Side-chain swaps in a minibinder against a DinB family protein

The starting design was a 90-residue helical minibinder, modelled with its first helix lying against the helices of the target, a DinB family protein from Planctomycetia. All the structures and outcomes here were computed, so experiments might tell a different story.

Target sequence: MSRLELLVDQIGSARRYSLSLLDDIAEGDWFRMPSGGITHVAWQVGHLAFAEYRLALERIRGVRPDDPHLISDGFLTQFGRGSVPDPDPATYPRPGAIRAVLDRVHRRALEELN

Starting design: EEEEEEKLKIIILLIEKEQIEGQKFLVKYFFGNEEKVEEIEEMEERIEERLEEIVDDEDEEIVFFLPLLYYRYLPPREFSFYFRIIRIIQ

Predicted structure:
């Protein structure tokens, strides 16, 4: 099995389950912090997009000039290393926009590993 | 080439681990399914074991690679695992 096929199989399977869970969560609930919790759905989705970009794109091939179109510097700061989930939804992109970054980063990672 | 393949394995496992941590959060707090949480924790343990096996191979570049990822690219979600890996490498 090629390196790309192995990456696709492992990441793809975990991604499919994560997305199935998200499909059952209303977007209005994305910023709720569970009792005793310090995080919310929106941060978890955004952080995954951050991690996939850093690990599967930047770490492998460096920063490219078009990367801000994929994942903005603001997004990287807001969902990245050292960030703290904020319960105020007004400080974040809408859930659909956060999901779009995750989807876009994943698709680009597969394309560039090919 | 072997060195690059080992680093790619670490990258893949870390991405999978990040996804699984998110799944654990969702299943525990939005779906309340403790049986599924236990299944996810078992998958997480297997990923951690695979990471520890790679680190234990004592390849100098691999031994330093995981702390560099932790320090620069991955904010910790749970400190205990990353501290275990750091102690193994040292």

Along that first helix, the binder's Ile11, Ile12 and Ile15 met a nonpolar stretch formed by the target's Leu7, Ile11 and Leu55. Further on, its Gln19 and Gln23 made hydrogen bonds around target residues Ala14 to Ser18, and its Phe25, Leu26, Phe30 and Phe31 covered a patch including the target's Leu21, Ile25 and Val41. The binder's third helix and the following loop ran past the target's Arg54, Arg59 and Arg81.

The first round changed the binder's glutamine 19 to aspartate, which was predicted to weaken binding severely. The glutamine had rested against the target's Ala14, Arg15 and Leu48, with a hydrogen bond to the Arg15 backbone. The variant could not be placed reliably on the target. Aspartate is shorter, charged and normally unable to donate a hydrogen bond, so it probably suited this partly nonpolar site poorly.

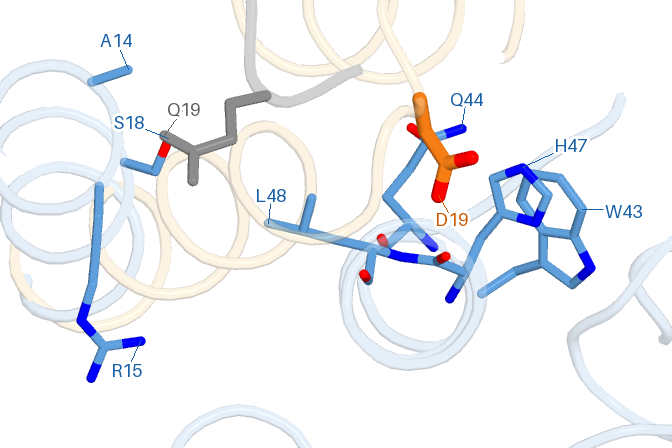
Glutamine 19 to aspartate, laid onto the earlier pose, with the old side chain gray, the new one orange and target residues including Ala14, Arg15 and Leu48 blue. In every panel, a dashed line is a polar contact in that particular model; some don't hold up in repeat predictions, and the text doesn't count them.

Round two swapped glutamate 16 to serine, and predicted affinity fell. The glutamate had only grazed the target's Gln10 and Ala14, and the serine only grazed its Ile11. Elsewhere, the binder's Tyr73 replaced its Leu74 against the target's Leu55. These contacts explained little, though serine's weaker preference for helices may have mattered.

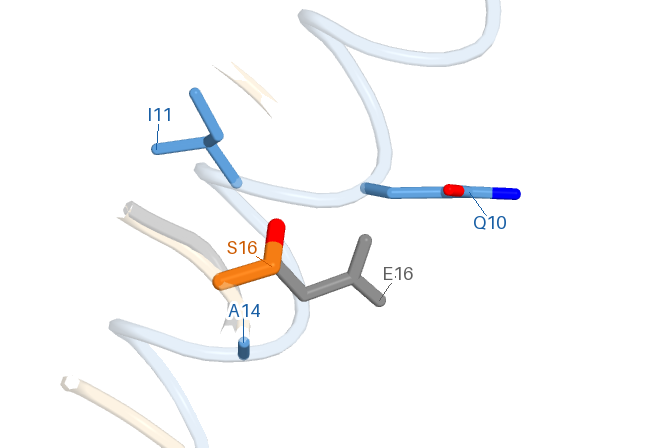
Glutamate 16 to serine, beside the target's Gln10, Ile11 and Ala14.

In round three, lysine 36 to phenylalanine underperformed badly in silico. The lysine, on the second helix, had lain against the target's Tyr17. An aromatic neighbor might seem a natural partner for tyrosine, but no dependable complex emerged. Perhaps the rigid ring could not fit where a flexible chain had.

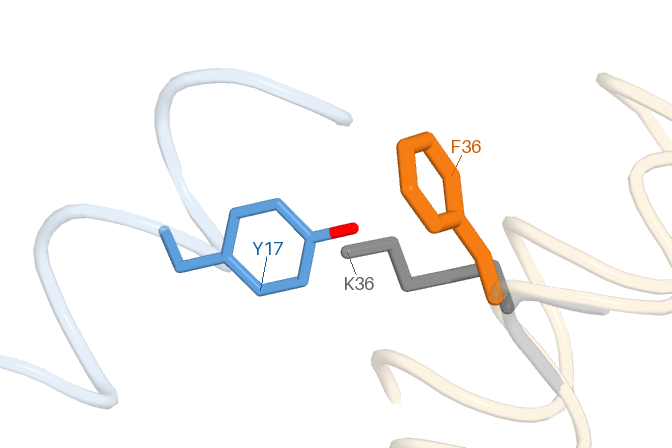
Lysine 36 to phenylalanine, next to the target's Tyr17.

Round four took arginine 77 to alanine, a swap expected to hurt. From the loop after the third helix, the arginine had hydrogen-bonded to the target's Gln44, whereas alanine made no lasting contact. The binder shifted, and its Leu69 and Tyr73 came away from the target's Arg59, suggesting that the long polar side chain had helped hold this region in place.

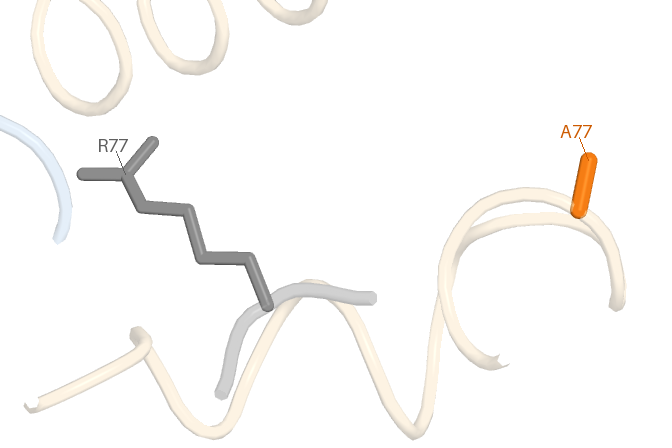
Arginine 77 to alanine, with the old binder laid onto the new pose and no target residue near enough to draw.

With glycine 22 to valine, in round five, the design was predicted to bind much better. Glycine, having no side chain, had scarcely reached the target's Gln44. Valine nestled against both Gln44 and Leu48, while the binder's Ile15 gained contact with the target's Ala56 and its Leu74 with the target's Phe50. A compact nonpolar group seemed to fill a gap, and replacing glycine may also have steadied the helix. This became the best design so far.

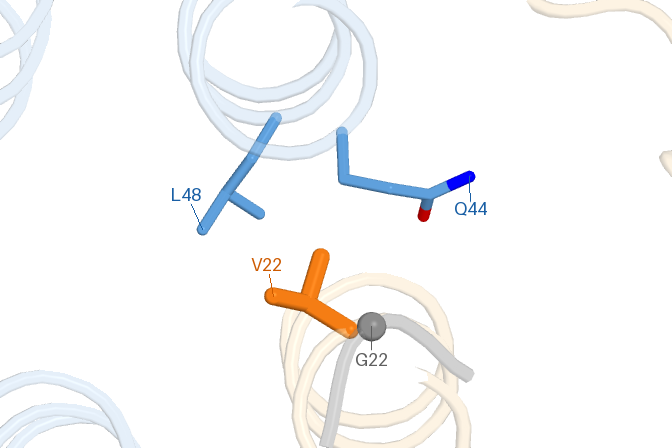
Glycine 22 to valine, with the target's Gln44 and Leu48.

Round six tried glutamine 19 to aspartate with Val22 in place, and predicted affinity dropped steeply. Here the glutamine had hydrogen-bonded to the target's Ser18 while touching Ala14, Arg15 and Leu48. The aspartate variant again lacked a credible position, so the valine evidently could not compensate.

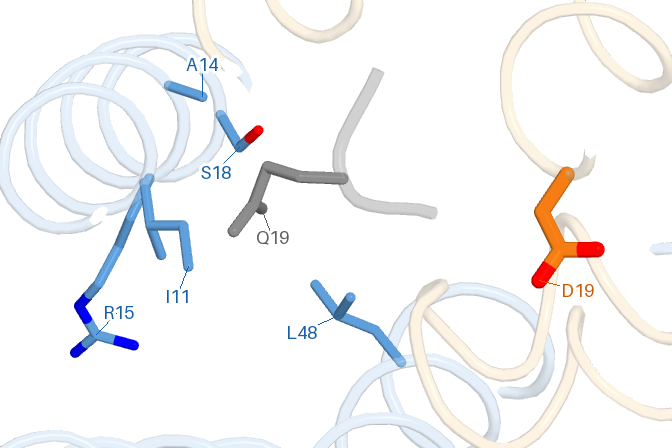
Glutamine 19 to aspartate, laid onto the earlier pose among the target's Ala14, Arg15, Ser18 and Leu48.

In round seven, phenylalanine 65 to leucine was predicted to bind worse than the best design so far. The ring had lain against the target's Arg59, but leucine found no stable partner, and the binder's Tyr73 lost Glu58 and Arg59 on the target as well. A flat aromatic face can interact favorably with arginine's charged end, something leucine presumably could not replace.

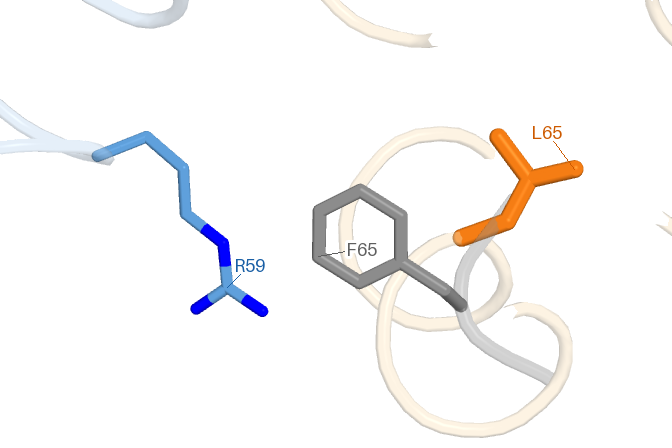
Phenylalanine 65 to leucine, near the target's Arg59.

Round eight changed tyrosine 73 to phenylalanine, leaving predicted binding about the same. Both rings sat against the target's Arg54, Glu58 and Arg59, and the variant added a backbone hydrogen bond to Arg54. The hydroxyl therefore appeared dispensable as long as the six-membered ring remained. The best design so far kept its tyrosine.

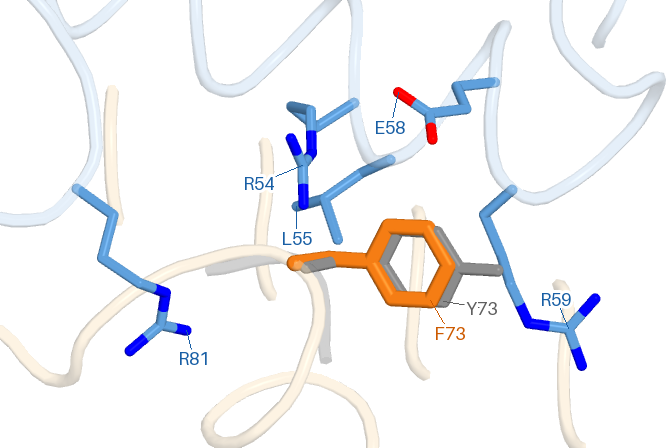
Tyrosine 73 to phenylalanine, with target residues including Arg54, Glu58 and Arg59.

Leucine 14 to tyrosine, in round nine, underperformed in silico. Neither side chain did more than brush the target's Leu55. The binder moved, however, and its third helix lost contacts with the target's Arg54 and Arg59 and a backbone hydrogen bond to Arg81. The larger ring may have disturbed the arrangement of the helices while adding no grip of its own.

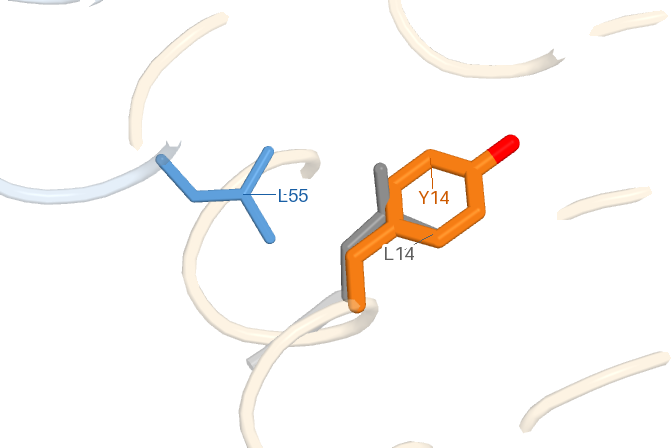
Leucine 14 to tyrosine, beside the target's Leu55.

Round ten shortened leucine 8 to valine, which was predicted to weaken binding. Both residues touched the target's Leu4, but the binder's distant Leu74 lost hold of the target's Phe50 and Ala51. The local contacts offered no clear explanation, although valine's shorter reach or poorer fit in a helix could have contributed.

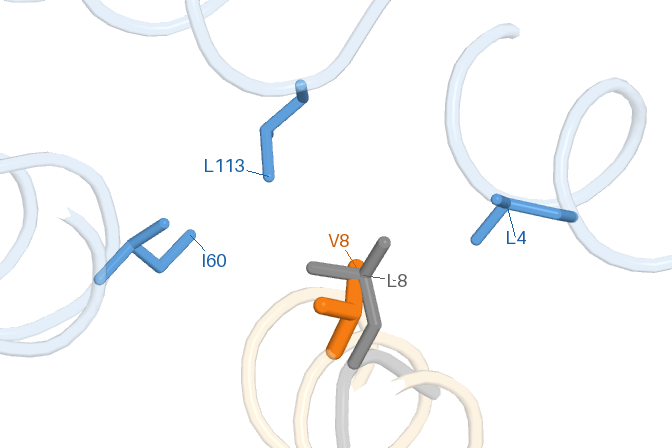
Leucine 8 to valine, with the target's Leu4, Ile60 and Leu113.

In round eleven, phenylalanine 31 to arginine was expected to make little difference. The ring had covered the target's Leu21, Asp24 and Ile25. Arginine kept Leu21, gave up Ile25 and formed a salt bridge with Asp24. This looked like an even trade of nonpolar contact for charge pairing, and the swap was not carried forward.

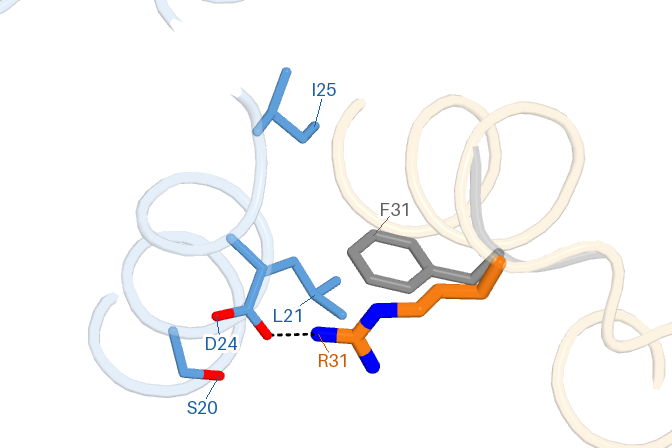
Phenylalanine 31 to arginine, near the target's Leu21, Asp24 and Ile25.

Round twelve swapped glutamate 16 to leucine, and predicted affinity held roughly steady. Leucine settled against the target's Gln10 and Ile11, which glutamate had only skimmed, yet that brought no clear benefit and glutamate stayed. Taken with serine, this suggested that a longer, helix-friendly side chain mattered more here than charge.

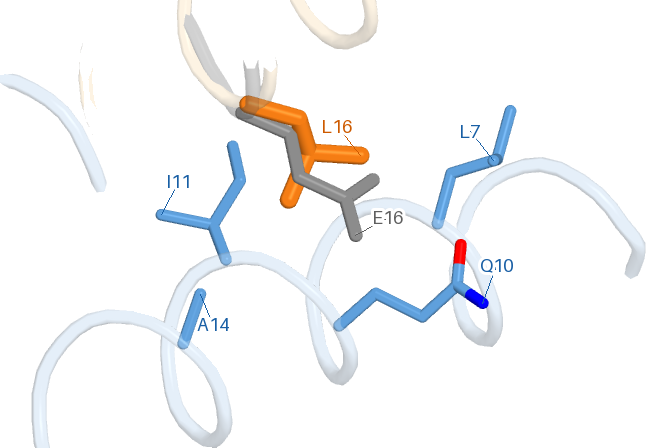
Glutamate 16 to leucine, with the target's Leu7, Gln10, Ile11 and Ala14.

Valine 22 to tryptophan came in round thirteen and was predicted to bind far worse. Valine had fitted against the target's Gln44 and Leu48, whereas tryptophan left the binder without a trustworthy placement. The likely reading was a small cavity, left empty by glycine and overfilled by a double ring.

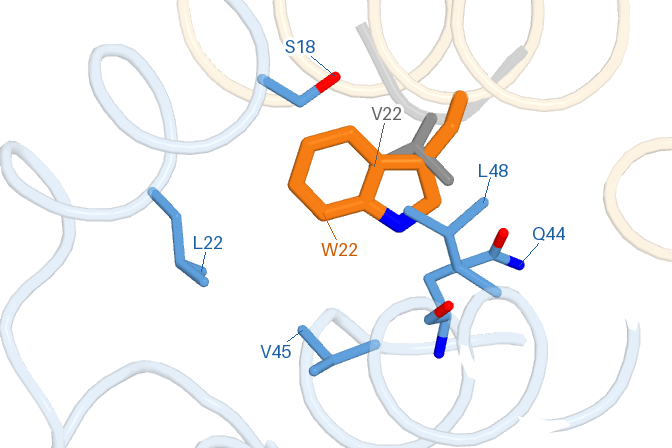
Valine 22 to tryptophan, among target residues including Ser18, Gln44 and Leu48.

Round fourteen changed leucine 68 to glutamate, which outperformed the best design so far in silico. The leucine, on the third helix, had made no consistent contact with the target. Glutamate formed a salt bridge with the target's Arg59, and the binder's Leu8 and Leu14 gained contact with the target's Ile60 and Leu55, respectively. A negative charge plausibly suited this arginine-rich surface, especially as the binder's positive Lys7 also lay near Arg59. The swap was kept alongside Val22.

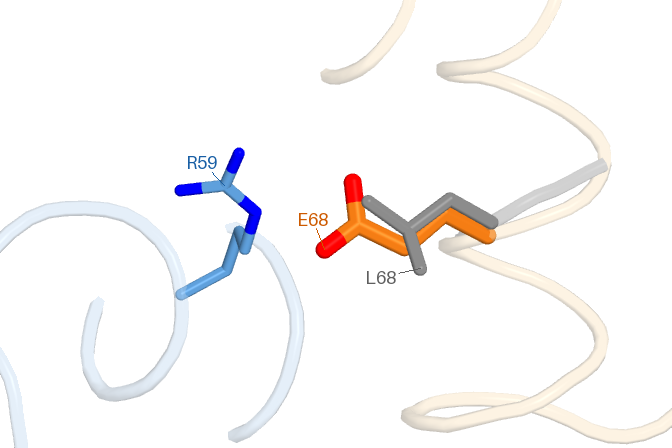
Leucine 68 to glutamate, with the target's Arg59.

In round fifteen, lysine 9 to glutamine was expected to hurt. The lysine had touched the target's Leu7, and glutamine reached Arg3 and Leu4 too. Meanwhile, the binder's Glu16 lost the target's Gln10 and its Leu69 lost the target's Leu55, although other contacts formed. Broader local contact did not pay off, and the cause remained unclear.

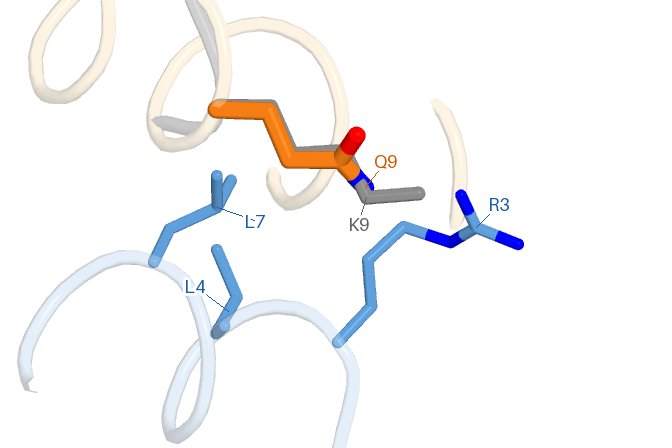
Lysine 9 to glutamine, beside the target's Arg3, Leu4 and Leu7.

Round sixteen made the swap of glutamine 19 to aspartate in the design carrying Val22 and Glu68, and it was predicted to weaken binding drastically. The glutamine had touched the target's Ala14 and Arg15 and hydrogen-bonded to Ser18. Once more the variant had no reliable placement. Even with Arg15 nearby, a short acid seemed unable to stand in for the neutral amide.

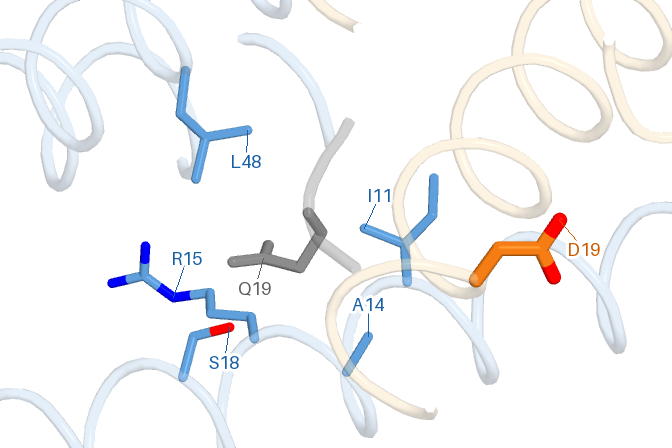
Glutamine 19 to aspartate, laid onto the earlier pose near the target's Ala14, Arg15 and Ser18.

With tyrosine 73 to histidine, in round seventeen, predicted affinity fell. Tyrosine had spanned the target's Arg54, Glu58 and Arg59, but histidine touched its Ile38 instead, and the binder's Leu69 also lost Arg59. Since phenylalanine had been tolerated, histidine's smaller, more polar ring was probably the drawback.

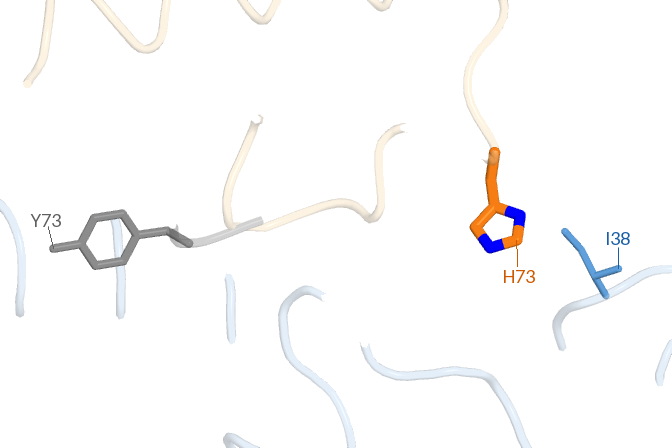
Tyrosine 73 to histidine, with the old binder laid onto the new pose and the target's Ile38 drawn.

The best design overall was the one from round fourteen, combining glycine 22 to valine with leucine 68 to glutamate. It was predicted to bind far better than the start, and its interface was modelled with confidence.

Final design: EEEEEEKLKIIILLIEKEQIEVQKFLVKYFFGNEEKVEEIEEMEERIEERLEEIVDDEDEEIVFFLPELYYRYLPPREFSFYFRIIRIIQ

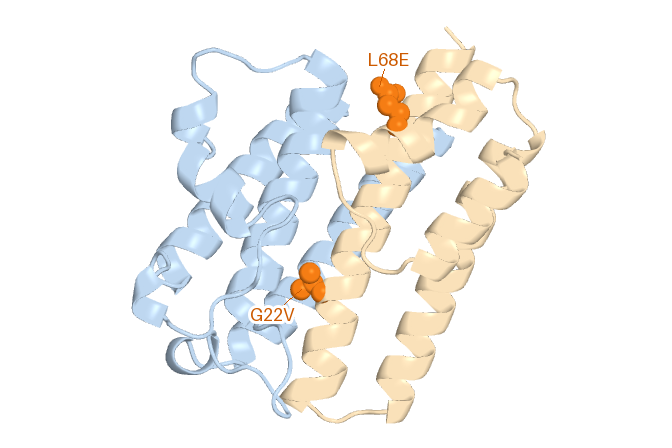
The whole final complex, with the target pale blue, the binder pale orange and the side chains that differ from the start as orange spheres.

For this target, the predictions favored a first helix with a compact nonpolar side chain at binder position 22, facing the target's Gln44 and Leu48, and glutamine at 19, beside its Ala14, Arg15 and Ser18. The binder's Ile11, Ile12, Ile15, Gln23, Phe25, Leu26 and Phe30 supplied much of the remaining modelled contact, though they were never varied. Around the target's Arg59, the predictions favored an acid at binder position 68, phenylalanine at 65 and tyrosine or phenylalanine at 73, with Arg77 reaching the target's Gln44 from the loop.

Binder position 31 accepted phenylalanine or arginine, and 16 accepted glutamate or leucine. The predictions went most strongly against aspartate at 19, tryptophan at 22 and phenylalanine in place of Lys36. They also argued against shrinking the side chains at 8, 16, 65, 73 and 77, enlarging Leu14 to tyrosine, or trading Lys9 for glutamine.